Biochemist: The target is 3-oxoacyl-ACP synthase from Putridiphycobacter roseus.

Target sequence: MRTIQLKKILNEHCIQFIEKKQMDLSLSIEDANSSLHSASNSTAGDKHDTSRAMMHLEIEKKSKQLNEVVQLKKLIPILIDNSQQKSFGVGTVVETNAGSFYMSFNAGKKEIEGQSFTFISLASPLAQAFKNNLNKKEFQFMQKTYTILKTF

Starting minibinder: MSFFDNLSPEKKFEILEEIFNELAEEMGLDEPSVSIEDDYLYALMIDPSGRLVTVFVDKTDNADEIYENFMEALPWEMFKKFEEIYKRYIQ

In silico complex, binder last:
């Protein structure tokens, strides 16, 4: 498989993952708002104030989560722009003896033509270990020995 | 095989959510955002330096694979604290 096609597949996984998270959170917030509106309409006494306060807290929590997902989504244009870059960074694939890694954000694993790809954050200790050891035949990280076979 | 590895995915994820909450509390961090889906758990946290940290756990992951997921995701200080907490849950 050509590098351009492979990175397109890797980026599509990131896009689908983030869009699903964004959609799921948005629907959850809409559902919570609908429940809050129904509770307000039926409130005739003081006993529902605690229930409404708890619903508001849940909406705030989910809204914070949604904002965090929107911030992650900002990586998508960068991944696309960096698809053919040669320097190590966001959008780099690192092939090792222990599997292949895509410098993006944590989005699980995907098997592509029998090869497993793990999506990891560039800021992670492992990604930084790759960056700092690109010029070595092998290195150890957290008691595992890594051999970097290639990057692209 | 550990007692943890014999648990259902749902019970494993409940324990992981407890671990995330305990980790944040012990480090004085904001409450983590933990999503439990049918096939995976996904957590978002703010680390001590203010950076967004994400952790993904597949429903089929065993205790060793979960340990590796956290090693691949957490800054060193958070990982060291996670390791202490995790040992108490999986013995």
């Amino acid at each position: 498989m050509r590098t351009i096609q492979l990175k397109k597949i890797l980026n599509e996984h990131c896009i689908q993952f983030i869009e699903k998270k964004q959609m799921d959170l948005s629907l959850s917030i809409e559902d919570a708002n609908s429940s809050l509106h129904s509770a307000s309409n039926s409130t005739a006494g003081d006993k529902h104030d605690t229930s409404r306060a708890m619903m508001h807290l849940e909406i705030e929590k989910k809204s914070k989560q949604l904002n965090e997902v929107v911030q992650l989504k900002k990586l998508i244009p960068i991944l696309i722009d960096n698809s053919q870059q040669k320097s190590f960074g966001v959008g780099t694939v690192v092939e090792t003896n222990a599997g292949s890694f895509y410098m993006s954000f944590n989005a699980g694993k995907k098997e592509i033509e029998g090869q497993s790809f793990t999506f990891i954050s560039l800021a992670s200790p492992l990604a930084q270990a790759f960056k700092n050891n690109l010029n070595k035949k092998e290195f150890q990280f957290m008691q595992k020995t890594y051999t970097i076979l290639k990057t692209f | 095989m550990s007692f943890f590895d014999n648990l259902s995915p749902e019970k494993k994820f409940e324990i992981l959510e407890e671990i995330f909450n305990e980790l944040a509390e012990e480090m004085g961090l904001d409450e983590p955002s933990v999503s439990i889906e049918d096939d995976y758990l996904y957590a978002l946290m703010i680390d001590p330096s203010g950076r967004l940290v994400t952790v993904f756990v597949d429903k089929t992951d065993n205790a060793d694979e979960i340990y590796e997921n956290f090693m691949e995701a957490l800054p060193w200080e958070m990982f060291k604290k996670f390791e202490e907490i995790y040992k108490r849950y999986i013995q």

All the structures and binding changes we discuss are computational predictions, not experimental observations.

What does F79Y, in the binder's third helix, do?

Structural biologist: It gives a predicted loss. F79 rests against the target's M142, whereas the tyrosine mutant cannot be placed reliably on the target. The only addition is a hydroxyl, so that greasy contact may have little room for a polar group. The starting design remains the running best.

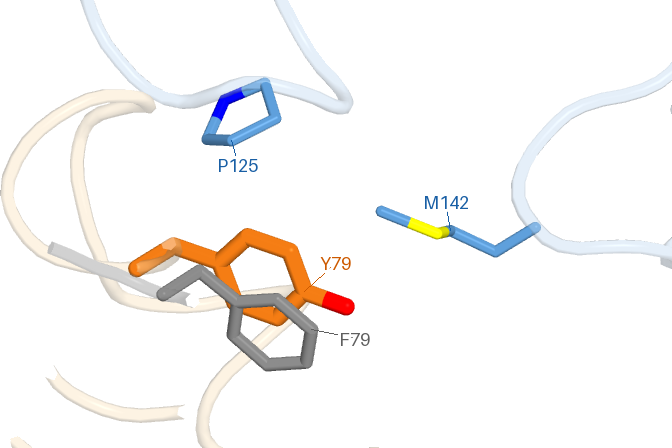
F79Y near the target's P125 and M142, with the old side chain gray, the new one orange and target residues blue. The close-ups each come from a single predicted structure, whose polar contacts are dashed; a bond that most other predictions lack is treated as absent in the text.

Biochemist: And Y42S, on the binder's second strand?

Structural biologist: Computed binding goes down. Y42 lies against the target's F17 and hydrogen-bonds to the backbone of its N106. With serine, the binding mode becomes uncertain. Serine still has a hydroxyl, but it is much shorter and offers no ring, which probably leaves F17 poorly covered.

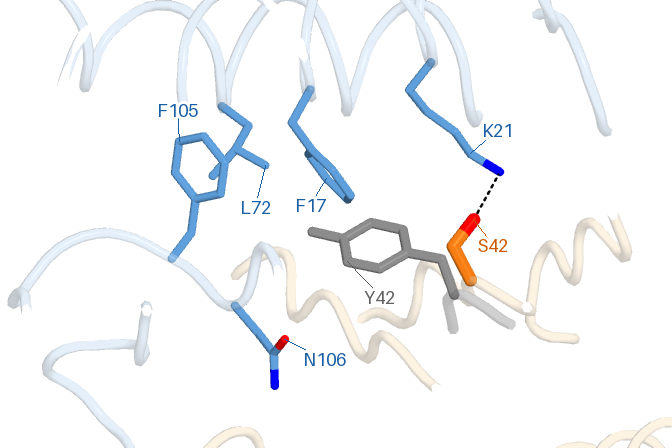
Y42S with the target's F17, K21, L72, F105 and N106.

Biochemist: What about T54Y, on the third strand?

Structural biologist: That mutant comes out far behind in the prediction. The compact, branched threonine sits against the target's L72, and no dependable arrangement emerges with tyrosine. I would infer that the space between this strand and the target is too tight for a large ring.

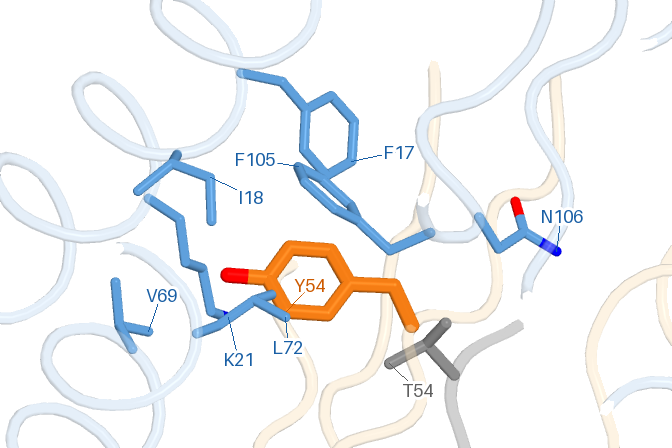
T54Y among the target's F17, I18, K21, V69, L72, F105 and N106.

Biochemist: Two residues along the same strand, how does F56A fare?

Structural biologist: It brings a large predicted loss. F56 covers the target's F17, A107 and G108, and without it the complex is poorly defined. Alanine and glycine leave a shallow surface that a broad ring can lie on. A lone methyl group presumably cannot fill that space or reach F17.

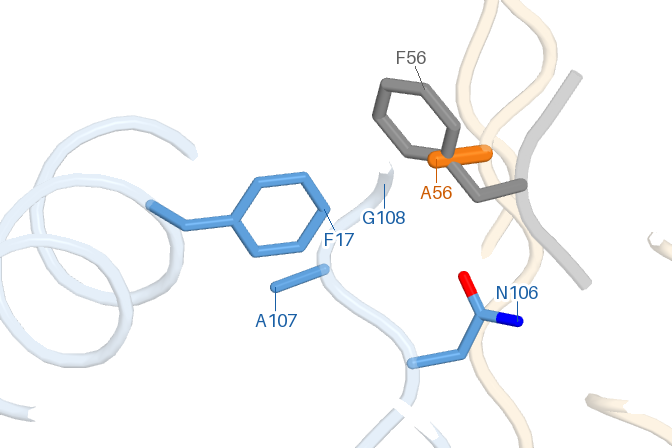
F56A beside the target's F17, N106, A107 and G108.

Biochemist: What happens with E31Q, in the loop before the first strand?

Structural biologist: Computed binding is essentially unchanged. E31 forms a salt bridge with the target's K61, while Q31 has a backbone hydrogen bond to the target's K64 instead. The salt bridge seems dispensable, as ion pairs exposed to water often are. The mutation is not carried forward.

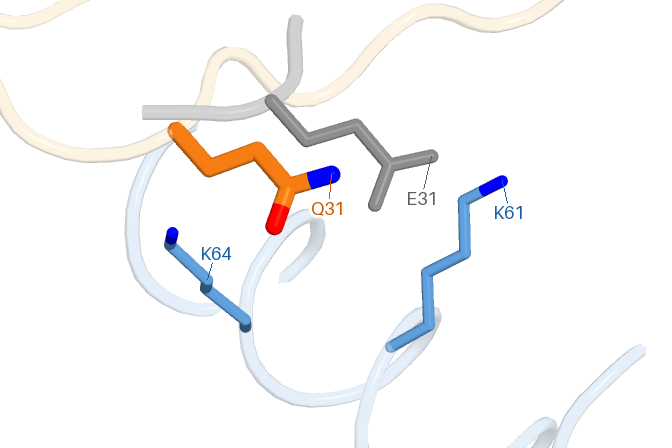
E31Q with the target's K61 and K64.

Biochemist: How about S33R, on the first strand itself?

Structural biologist: The predicted effect is strongly negative. S33 tucks against the target's Q65 and hydrogen-bonds to its E68. Arginine could in principle pair with that glutamate, yet the mutant finds no convincing fit. Its length may be the trouble where the strand runs close to the target helix.

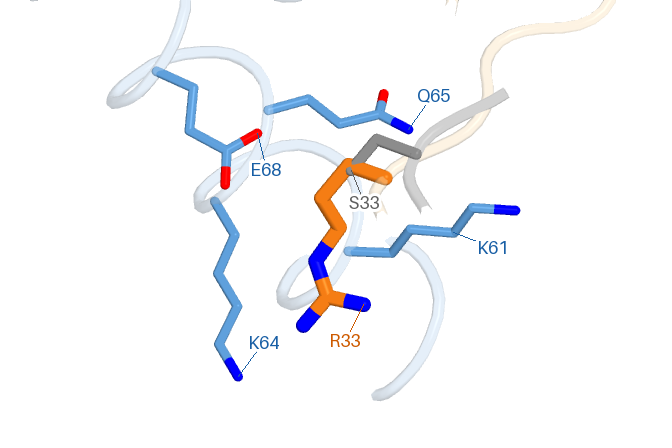
S33R with the target's K61, K64, Q65 and E68.

Biochemist: And S33A at the same position?

Structural biologist: This one comes out behind in the prediction, though by less than arginine, and its placement is again uncertain. Alanine should fit wherever serine does, but it has no hydroxyl to offer the target's E68. That suggests the hydrogen bond matters as well as the small size.

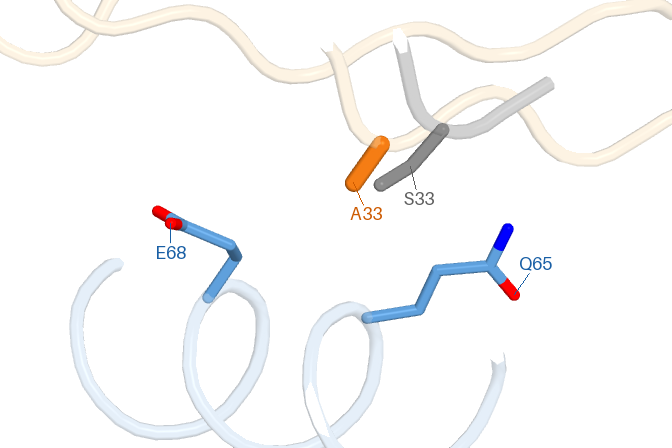
S33A next to the target's Q65 and E68.

Biochemist: Back in the loop, what does E31K do?

Structural biologist: The predicted effect is neutral. Lysine gives up the salt bridge to the target's K61 and, like glutamine, has a backbone hydrogen bond to K64. The binder's D30 also loses its salt bridge with the target's K64. Since even reversing the charge makes no real difference, these loop ion pairs appear to contribute little. The running best stays as it is.

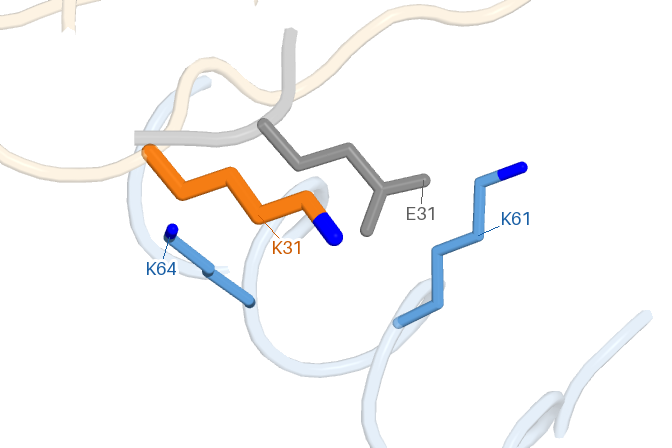
E31K with the target's K61 and K64.

Biochemist: What is the outcome for S33E?

Structural biologist: It is a predicted loss, with no trustworthy geometry for the complex. Glutamate is longer than serine and would put a negative charge near the target's E68, where the hydroxyl donates a hydrogen bond. Taken together, the substitutions here point to a need for a small hydrogen-bond donor.

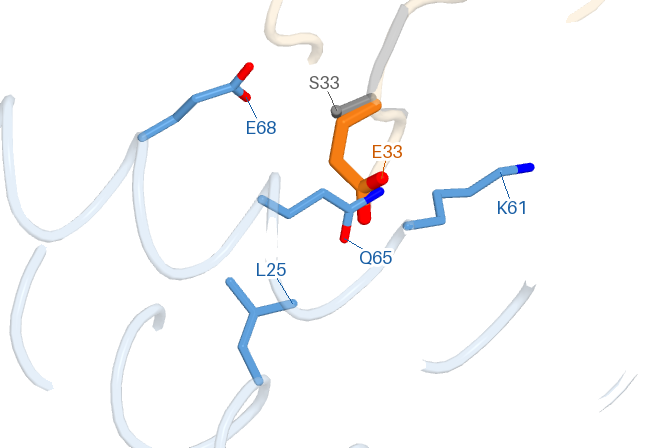
S33E, overlaid on the earlier design's pose, with the target's L25, K61, Q65 and E68.

Biochemist: And L44K, on the second strand?

Structural biologist: Computed binding goes down sharply. L44 leans on the target's E68, so lysine might look like a natural partner, but the mutant does not settle into a clear position. Leucine probably covers the nonpolar stem of that glutamate, and a charge may be costly to bury in its place.

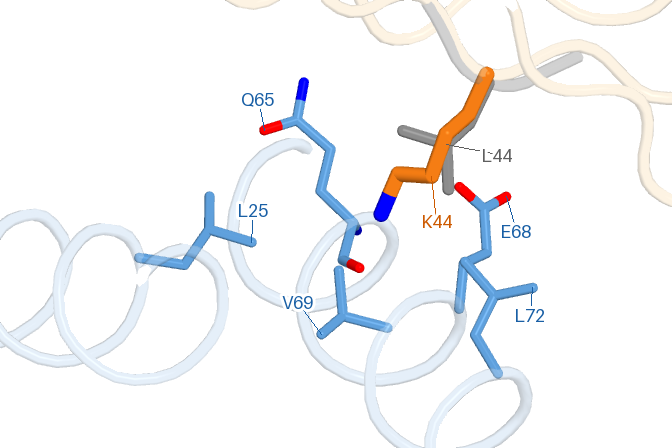
L44K, overlaid on the earlier design's pose, with the target's L25, Q65, E68, V69 and L72.

Biochemist: How does E83M, in the third helix, compare?

Structural biologist: It comes out level in the prediction. E83 has no lasting contact with the target, and methionine only grazes the target's M142. Elsewhere, the binder's F56 picks up a contact with the target's N106. Position 83 seems too peripheral for added hydrophobic surface to help, and the mutation is left behind.

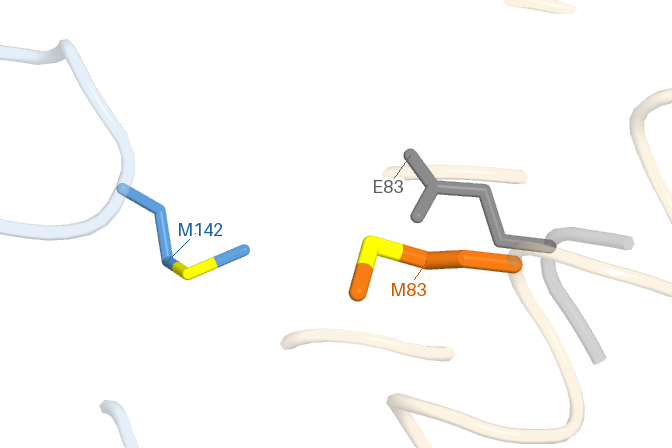
E83M near the target's M142.

Biochemist: What does Y42R give?

Structural biologist: A large predicted loss. Tyrosine's contacts with the target's F17 and N106 give way to an ill-defined complex. Arginine has reach and can donate hydrogen bonds, but it is charged and flexible. Together with the serine result, this suggests that the site prefers an aromatic ring against F17.

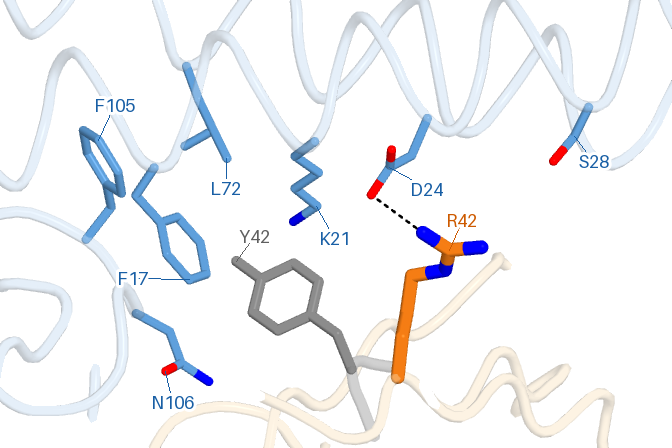
Y42R with the target's F17, K21, D24, S28, L72, F105 and N106.

Biochemist: And E37K, in the loop between the first two strands?

Structural biologist: There is no appreciable predicted change. E37 sits near the target's D24, a like charge, and lysine turns that into a salt bridge. The binder also gains contacts from E31 to the target's K61, from S33 to its K21 and from I46 to its E68. It all looks favorable, so the contacts don't explain the flat result. The starting design is still the running best.

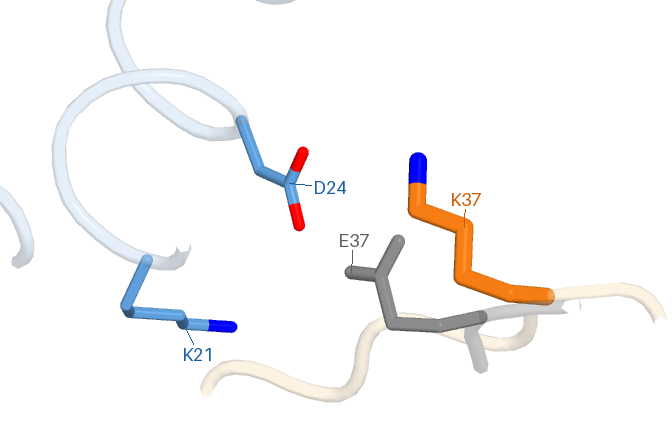
E37K with the target's K21 and D24.

Biochemist: What about M71Y, in the second helix?

Structural biologist: The predicted effect is negative. M71 nestles against the target's F141 and M142, while the tyrosine mutant has no reliable docking position. Methionine can bend to suit its neighbors, and a rigid, bulky ring may simply not fit there.

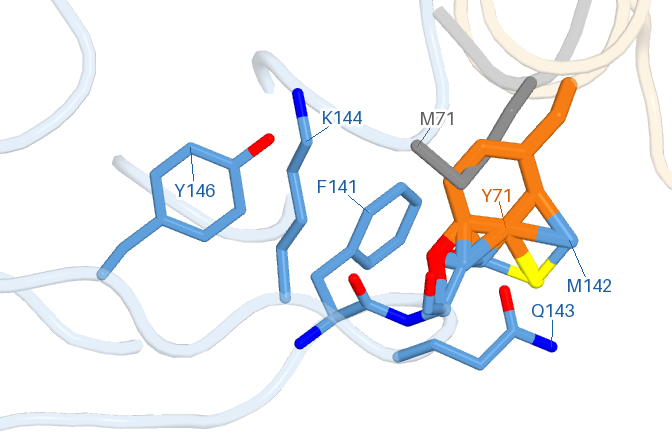
M71Y with the target's F141, M142, Q143, K144 and Y146.

Biochemist: How does Y42F fare?

Structural biologist: It gives a large predicted gain and becomes the running best. Phenylalanine gives up the hydrogen bond to the backbone of the target's N106, keeps the contact with F17 and adds one with F105. The binder's T54 now meets F105 too, and its I46 meets the target's E68, although D30 comes close to that like charge. My inference is that the ring is what this site needs, and that it settles better among the target's phenylalanines without a hydroxyl to accommodate.

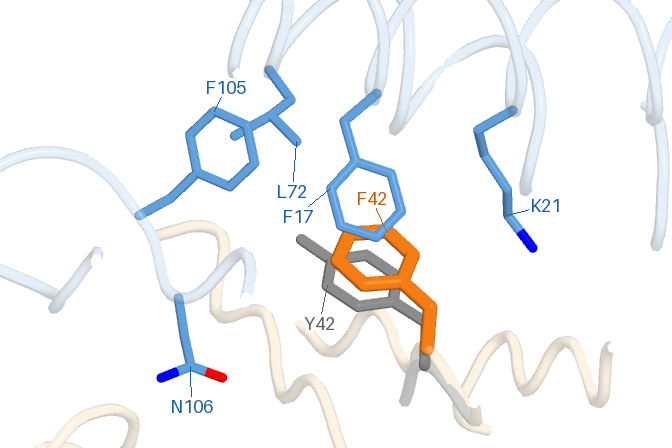
Y42F with the target's F17, K21, L72, F105 and N106.

Biochemist: On top of Y42F, what does D30E do, in the loop before the first strand?

Structural biologist: Computed binding goes up, and the double mutant becomes the running best. D30 has a salt bridge with the target's K64 and lies near its E68. Glutamate loses the bridge and stays near the like charge, so its own contacts don't explain the gain.

Its neighbors change, though. The binder's E31 trades its salt bridge with the target's K61 for a backbone hydrogen bond to K64, S33 gains hydrogen bonds to K64 and E68, and I46 loses touch with E68. The longer side chain may let the loop and strand sit better along the target helix.

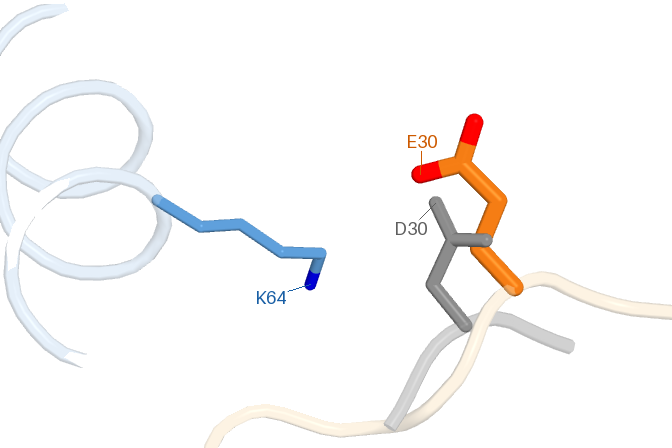
D30E beside the target's K64.

Biochemist: And M71N, added to Y42F/D30E?

Structural biologist: Computed binding holds about steady, so the mutation is not kept. Asparagine gives up methionine's contacts with the target's F141 and M142 and touches P125 instead, while the backbone-to-backbone hydrogen bond with L126 persists. The binder's N69 also gains a hydrogen bond to the target's N106. Set beside the tyrosine result, this suggests that avoiding bulk matters more here than being hydrophobic.

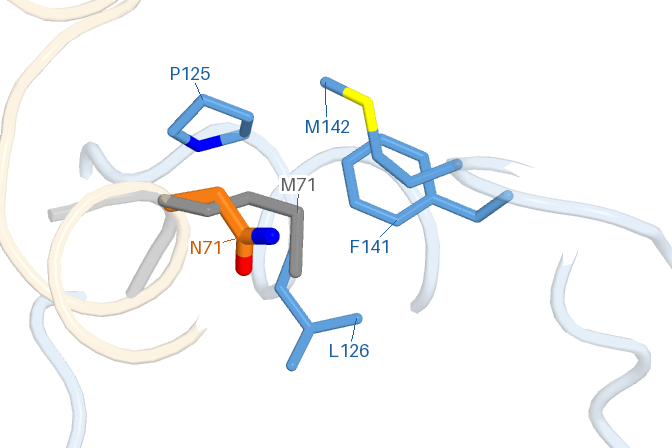
M71N with the target's P125, L126, F141 and M142.

Biochemist: Which design is the best overall?

Structural biologist: Y42F/D30E, which comes out far ahead of the start in the prediction and has a confidently modelled interface.

Final sequence: MSFFDNLSPEKKFEILEEIFNELAEEMGLEEPSVSIEDDYLFALMIDPSGRLVTVFVDKTDNADEIYENFMEALPWEMFKKFEEIYKRYIQ

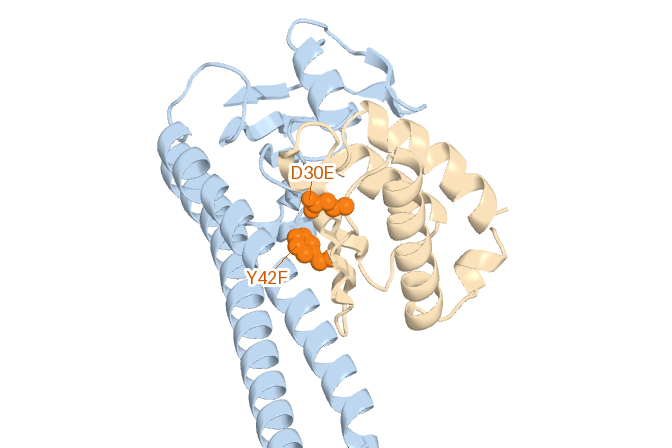
The whole final complex, with the target pale blue, the binder pale orange and the side chains changed by Y42F/D30E as orange spheres.

Biochemist: So what does this target want from a binder?

Structural biologist: The predictions favor a largely nonpolar sheet face, with phenylalanines at binder positions 42 and 56 around the target's F17. They favor a compact residue at 54 against the target's L72 and F105, and leucine at 44 against its E68. Beside that patch, serine at 33 supplies a small hydrogen-bonding group for the target's K64 and E68, and glutamate is preferred to aspartate at 30.

On the binder's helices, M71, W76 and F79 gather around the target's P125, F141 and M142, though W76 is untested. Phenylalanine is favored over tyrosine at 79, while 71 accepts methionine or asparagine.

The predictions argue against tyrosine at 54 or 71, losing the ring at 42 or 56, and putting a long charged side chain at 33 or 44, even with an opposite charge nearby. Changing the charge at 31, 37 or 83 makes little computed difference, so close fit appears to matter more here than extra salt bridges.